A tyrosine stands out at this site on YqfC, a sporulation protein from Bacillota: the starting nanobody meets it with residues from both CDR1 and CDR3. The structures and outcomes that follow all come from computational models, and none has been checked by experiment.

Target sequence: MNREQIKEKMVSAMDLPKDVIQNASVITILGRNELCIENYRGIIEYTDTLIRVQTRAGQIRIQGKRLRIQYYTNDEMKVTGALSSLEFTEGRNPG

Starting nanobody: QVQLQESGGGLVQPGGSLRLSCAASGTDQPPLLLGWYRQAPGKERELVASITIDGNTKYAESVEGRFTISRDNVKNTLYLQMNSLKPEDTAMYYCRDIVRRSWGQGTQVTVSS

Numbering runs sequentially along each chain, without an antibody scheme. The tyrosine is the target's Y72. Every edit is made in the nanobody and compared with the template, the best design so far.

## Trial 1: N56->S

N56, in CDR2, hydrogen-bonds to the target's N93. Following N56->S, predicted binding is reduced. The model finds no reliable pose, perhaps because serine is too short to replace the amide's contact.

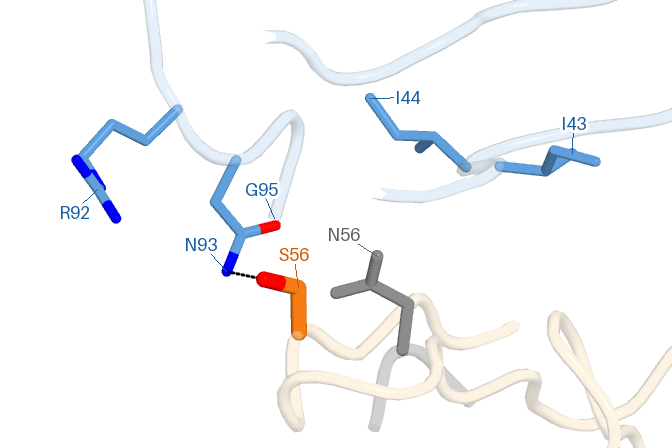
N56->S near the target's I44 and N93, with the old side chain gray, the new one orange and target residues blue. Dashes in these pictures mark polar contacts in a single prediction; some don't hold up in repeat predictions, and the text doesn't count them.

## Trial 2: I98->V

I98, in CDR3, only grazes the target's Y46. I98->V is likely neutral for binding. Valine makes no consistent target contact, so the lost carbon probably contributes little. The template keeps isoleucine.

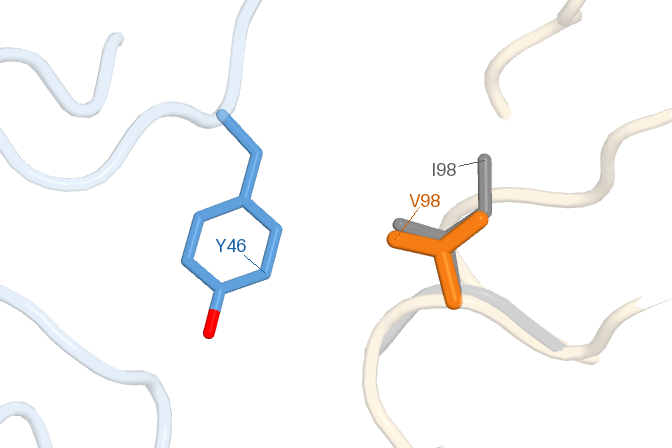
I98->V beside the target's Y46.

## Trial 3: V99->W

V99, in CDR3, packs against the target's Y46, I69 and Y72. With V99->W, computed affinity falls sharply. No dependable pose emerges, which suggests that an indole ring cannot fit among these side chains.

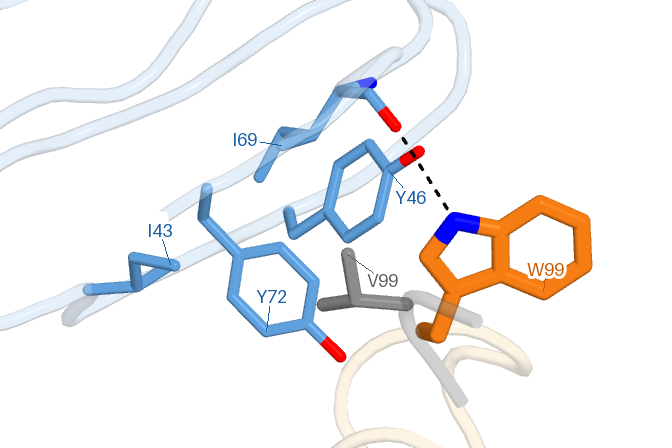
V99->W among the target's Y46, I69 and Y72.

## Trial 4: R101->K

R101, in CDR3, rests against the target's R68 despite their shared positive charge. Following R101->K, modelled binding weakens. Lysine stays near that charge but loses the packing. Arginines can stack their flat guanidinium groups, which may offset the repulsion in a way lysine cannot.

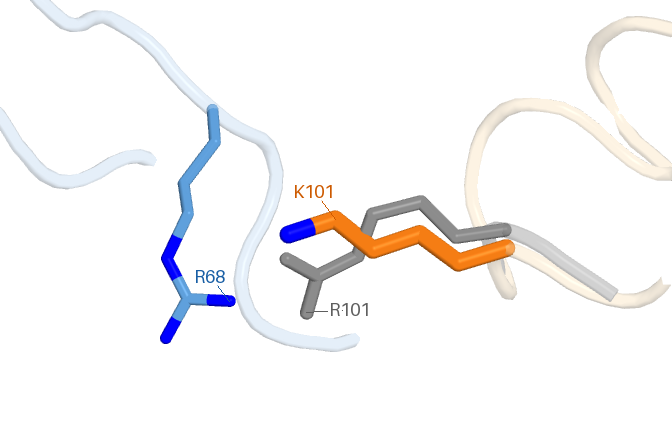
R101->K next to the target's R68.

## Trial 5: L32->E

L32, in CDR1, packs against the target's Y40, I43 and Y72, and forms a backbone hydrogen bond with Y72. L32->E is likely very detrimental to binding. The variant has no trustworthy pose, plausibly because a carboxylate is costly to bury in this hydrophobic patch.

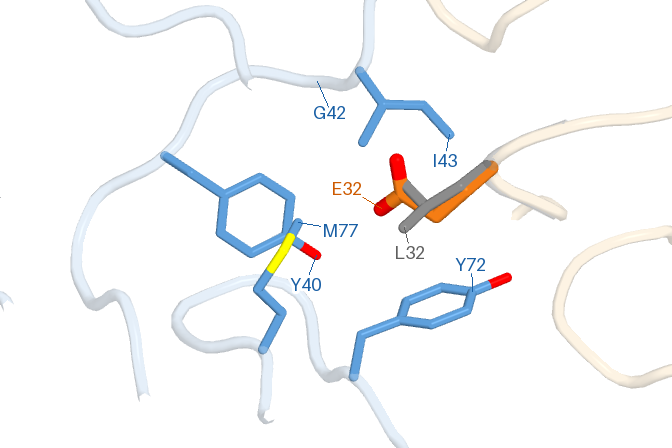
L32->E, overlaid on the template's pose, with the target's Y40, I43 and Y72.

## Trial 6: Q29->V

Q29, in CDR1, lies against the target's loop residues T73 and N74. With Q29->V, predicted affinity rises greatly. Valine keeps both contacts and also packs on the target's Y72, a possible source of the gain. V29 enters the template.

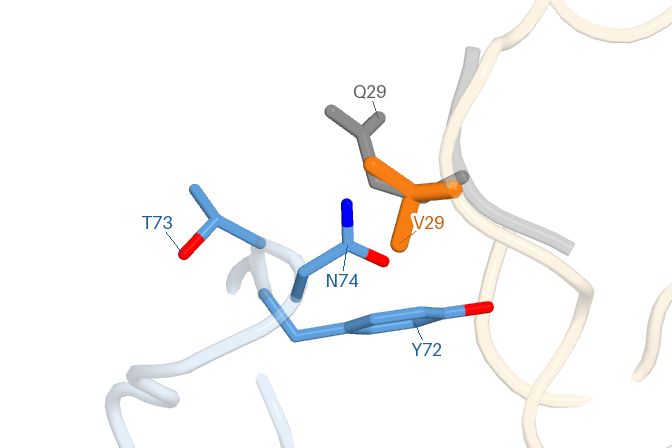
Q29->V beside the target's Y72, T73 and N74.

## Trial 7: D54->L

D54, in CDR2, brushes the target's R41, G42, I43 and Q54. Following D54->L, computed binding is enhanced. Leucine packs against the target's G42 and Q54. Glycine leaves the backbone exposed, and a nonpolar side chain probably covers it at less cost than a charged one. L54 is carried forward.

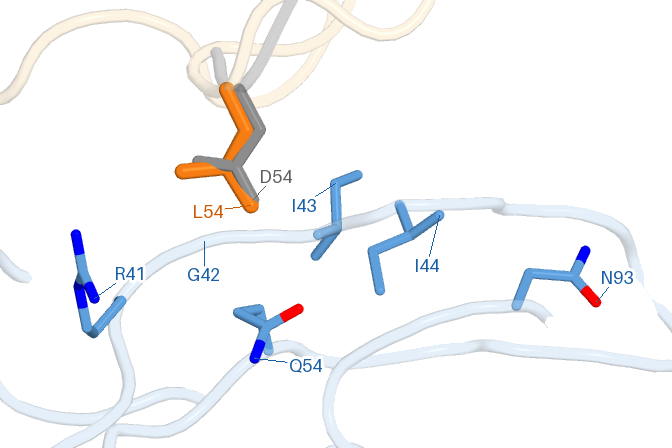
D54->L near the target's R41, G42, I43 and Q54.

## Trial 8: L32->K

L32 sits against the target's Y40, I43 and Y72. L32->K is likely to harm binding severely. The model cannot place the variant with confidence. As both charges fare badly, the patch seems to need a nonpolar partner.

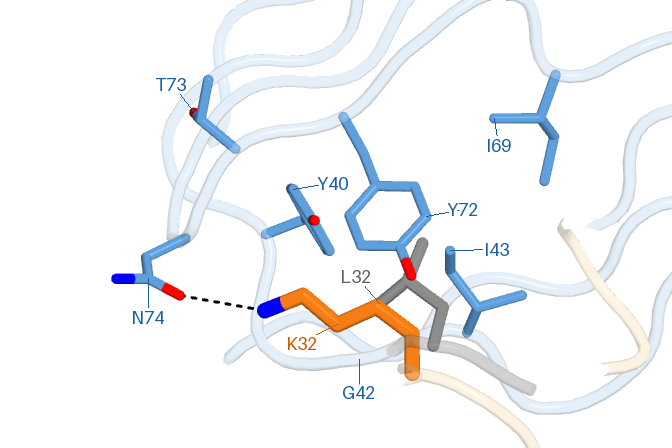
L32->K with the target's Y40, I43 and Y72.

## Trial 9: V29->E

V29 contacts the target's Y72, T73 and N74. With V29->E, modelled affinity stays about where it was. Glutamate packs on Y72 and T73 but not N74, and the binder's L32 loses contact with the target's Y40. Hydrophobicity alone therefore cannot explain valine's advantage over glutamine; reaching Y72, as both valine and glutamate do, may matter more. The template keeps valine.

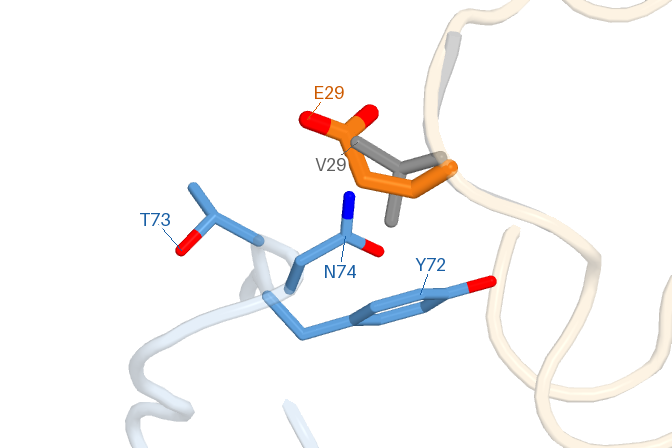
V29->E beside the target's Y72, T73 and N74.

## Trial 10: L33->Y

L33, in CDR1, packs against the target's Y46. Following L33->Y, predicted binding is greatly reduced. No convincing pose is found, and the likeliest reading is that the larger, rigid ring lacks room.

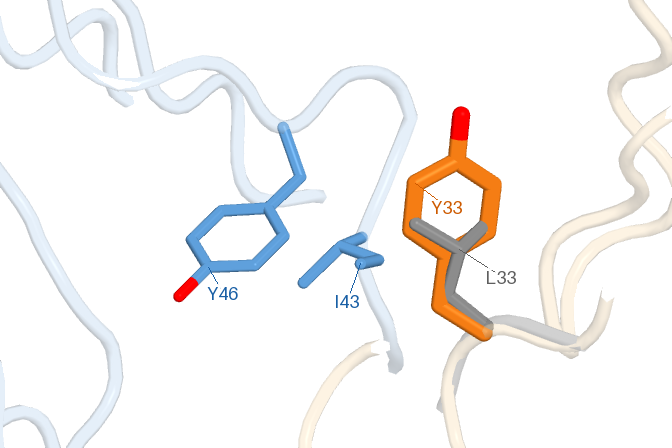
L33->Y, overlaid on the template's pose, near the target's I43 and Y46.

## Trial 11: L32->F

L32 occupies the patch formed by the target's Y40, I43 and Y72. L32->F is likely highly detrimental to binding. Again the pose is uncertain. Phenylalanine is nonpolar, so leucine's size and branched shape apparently matter as well.

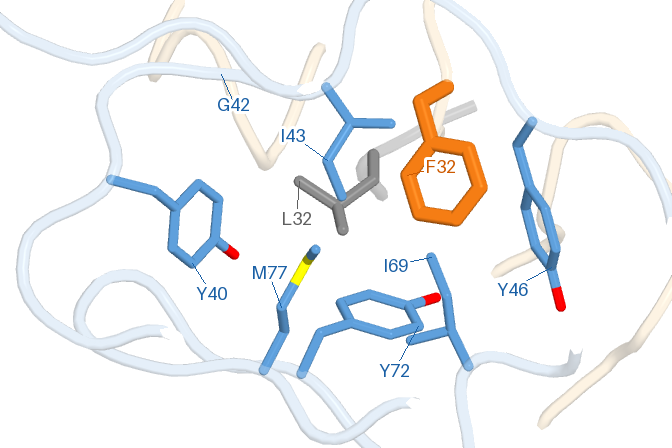
L32->F among the target's Y40, I43 and Y72.

## Trial 12: L54->F

L54 covers the target's G42 and Q54. With L54->F, computed affinity drops steeply. The ring keeps these contacts and adds the target's R41. However, the binder's T52 loses a hydrogen bond to the backbone of target I43, and the binder's N56 loses its packing on target I44. The extra bulk may pry CDR2 away from the strand.

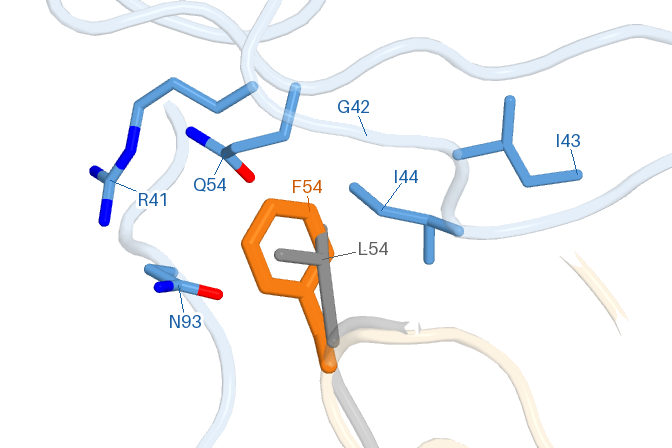
L54->F near the target's R41, G42 and Q54.

## Trial 13: V99->A

V99 nestles among the target's Y46, I69 and Y72. Following V99->A, modelled binding is much weaker. No reliable pose remains. Alanine presumably leaves a gap where tryptophan would crowd, pointing to a narrow size preference.

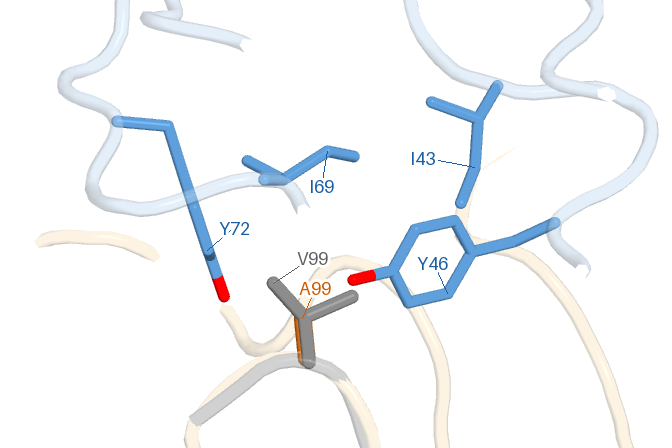
V99->A, overlaid on the template's pose, with the target's Y46, I69 and Y72.

## Trial 14: I53->W

I53, in CDR2, lightly touches the target's R41, G42 and I43. I53->W is likely detrimental to binding. Tryptophan only skims R41. The binder's P30 gains a backbone hydrogen bond to target Y72, while its V29 loses contact with target N74. The added bulk seems to shift the binder without finding a surface to cover.

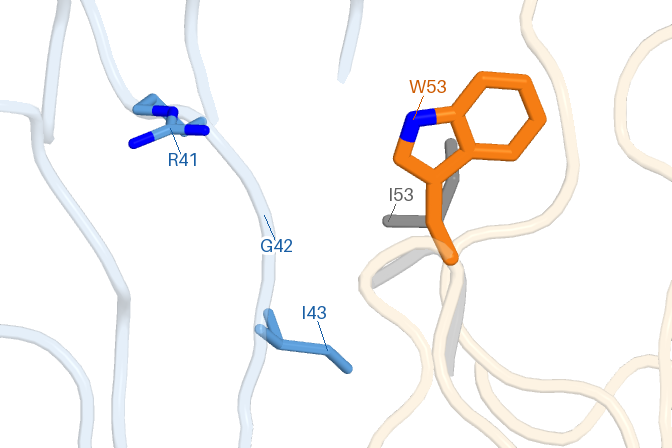
I53->W beside the target's R41, G42 and I43.

## Trial 15: I53->N

I53 makes only glancing contact with the target's R41, G42 and I43. With I53->N, predicted affinity rises. Asparagine hydrogen-bonds to the backbone of R41 and I43. The binder's L54 also gains packing on target I43, and its K58 on target E45. A small amide, both donor and acceptor, probably suits this exposed backbone better than a hydrophobic group does. N53 joins the template.

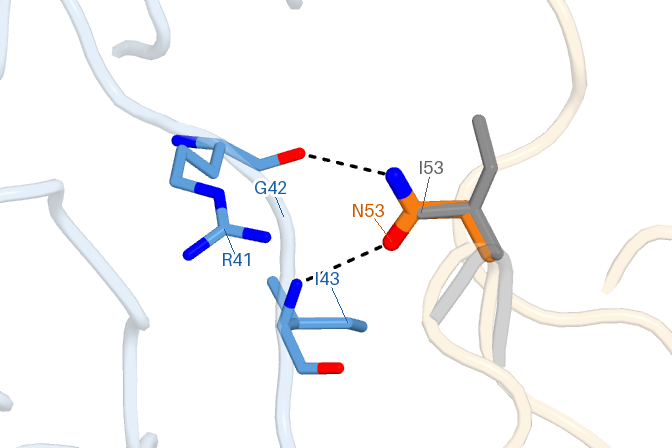
I53->N beside the target's R41, G42 and I43.

## Trial 16: P31->D

P31, in CDR1, just reaches the target's Y72. Following P31->D, computed binding is strongly reduced. Aspartate touches Y72 just as lightly. The binder's V29 loses target N74, while its P30 gains a backbone hydrogen bond to target Y72 and its N56 a hydrogen bond to target N93. These contacts do not explain so large a loss; proline may be needed to hold the loop's shape.

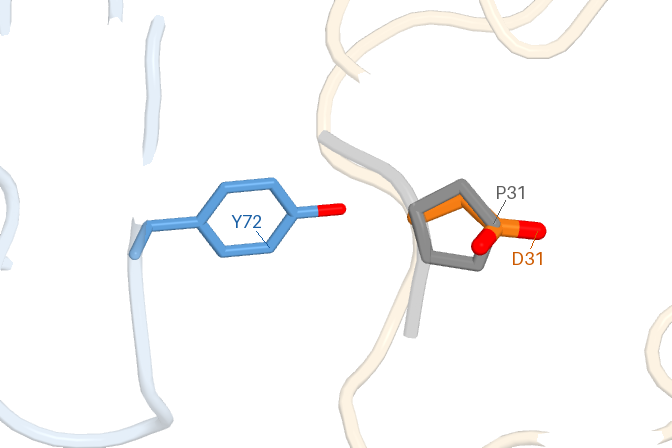
P31->D near the target's Y72.

## Trial 17: I98->M

I98 has no persistent target contact in the current template. I98->M is likely neutral for binding. Methionine merely grazes the target's Y46, consistent with a peripheral position. The template is unchanged.

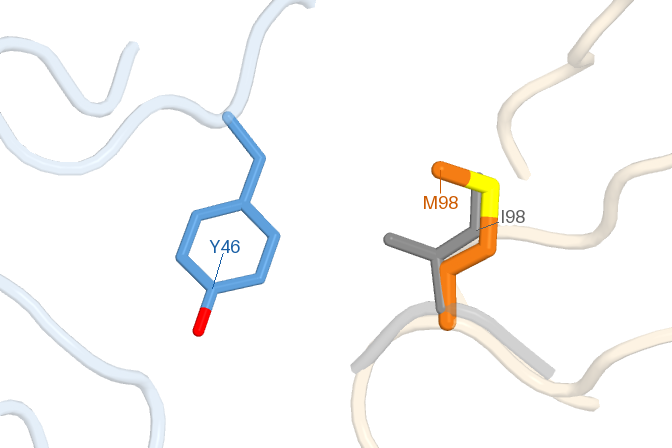
I98->M beside the target's Y46.

## Trial 18: L54->I

L54 now packs on the target's G42, I43 and Q54. With L54->I, modelled affinity holds roughly steady. Isoleucine makes the same contacts, so aliphatic character and size seem to count for more than the branch point. Leucine stays.

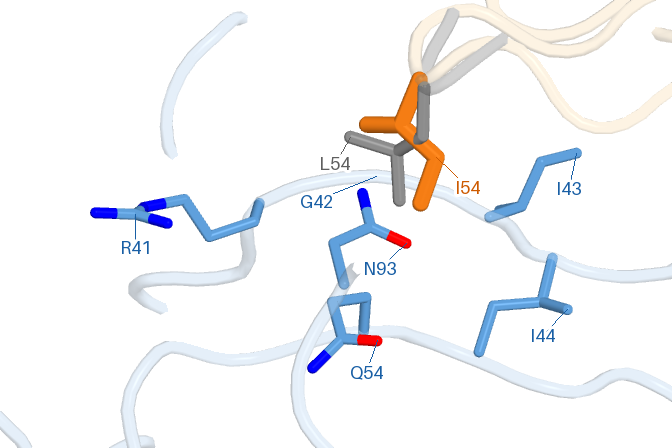
L54->I near the target's G42, I43 and Q54.

## Trial 19: L33->P

L33 rests on the target's Y46. Following L33->P, predicted binding is reduced. Proline still packs on Y46, as the binder's I98 now does, and its P30 gains a backbone hydrogen bond to target Y72. The binder's T52, though, loses its packing on target I44. Proline's constrained backbone may disturb the fit by more than the new contacts repay.

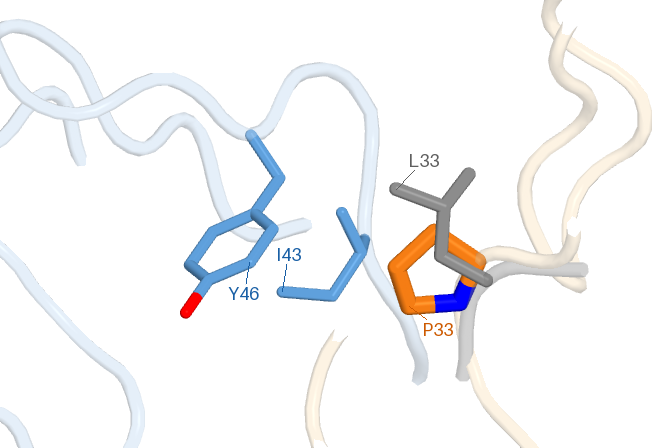
L33->P near the target's I43 and Y46.

## The resulting design

The best design is the template from trial 15, carrying Q29->V + I53->N + D54->L. It is predicted to bind far better than the starting nanobody, and its modelled interface is confident.

Final sequence: QVQLQESGGGLVQPGGSLRLSCAASGTDVPPLLLGWYRQAPGKERELVASITNLGNTKYAESVEGRFTISRDNVKNTLYLQMNSLKPEDTAMYYCRDIVRRSWGQGTQVTVSS

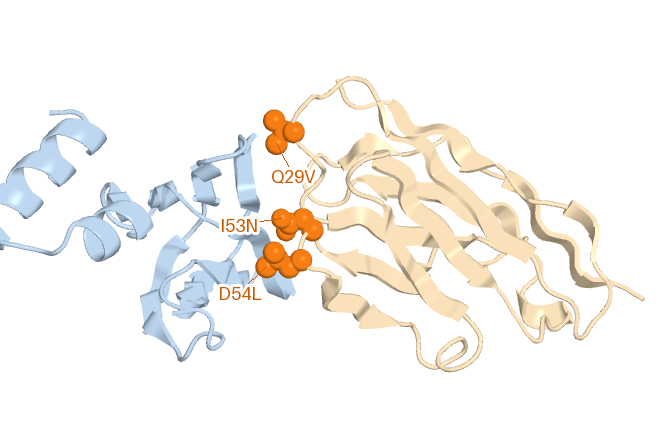
The final complex, with the target pale blue, the binder pale orange and side chains that differ from the start as orange spheres.

## What the target wants

The predictions favor a closely fitted hydrophobic center around the target's Y72. On the binder, that means leucine at 32 against the target's Y40, I43 and Y72, valine at 99 against its Y46, I69 and Y72, and leucine at 33 against its Y46. The binder's position 29 does best when it also reaches Y72, with valine or glutamate. Its R100 hydrogen-bonds to and packs on the same tyrosine, though no trial tests it.

Along the target's strand from R41 to E45, the models favor an asparagine at binder position 53 to pair with the backbone, and leucine or isoleucine at 54 to cover it. The binder's T52 adds a hydrogen bond to that backbone and its K58 a salt bridge to target E45, both also untested. Proline at binder position 31, asparagine at 56 and arginine at 101 each outperform the one alternative tried, while 98 tolerates valine and methionine.

The predictions argue against aromatic rings at binder positions 32, 33, 53, 54 and 99, against either charge at 32, against proline at 33, and against shrinking 99 to alanine.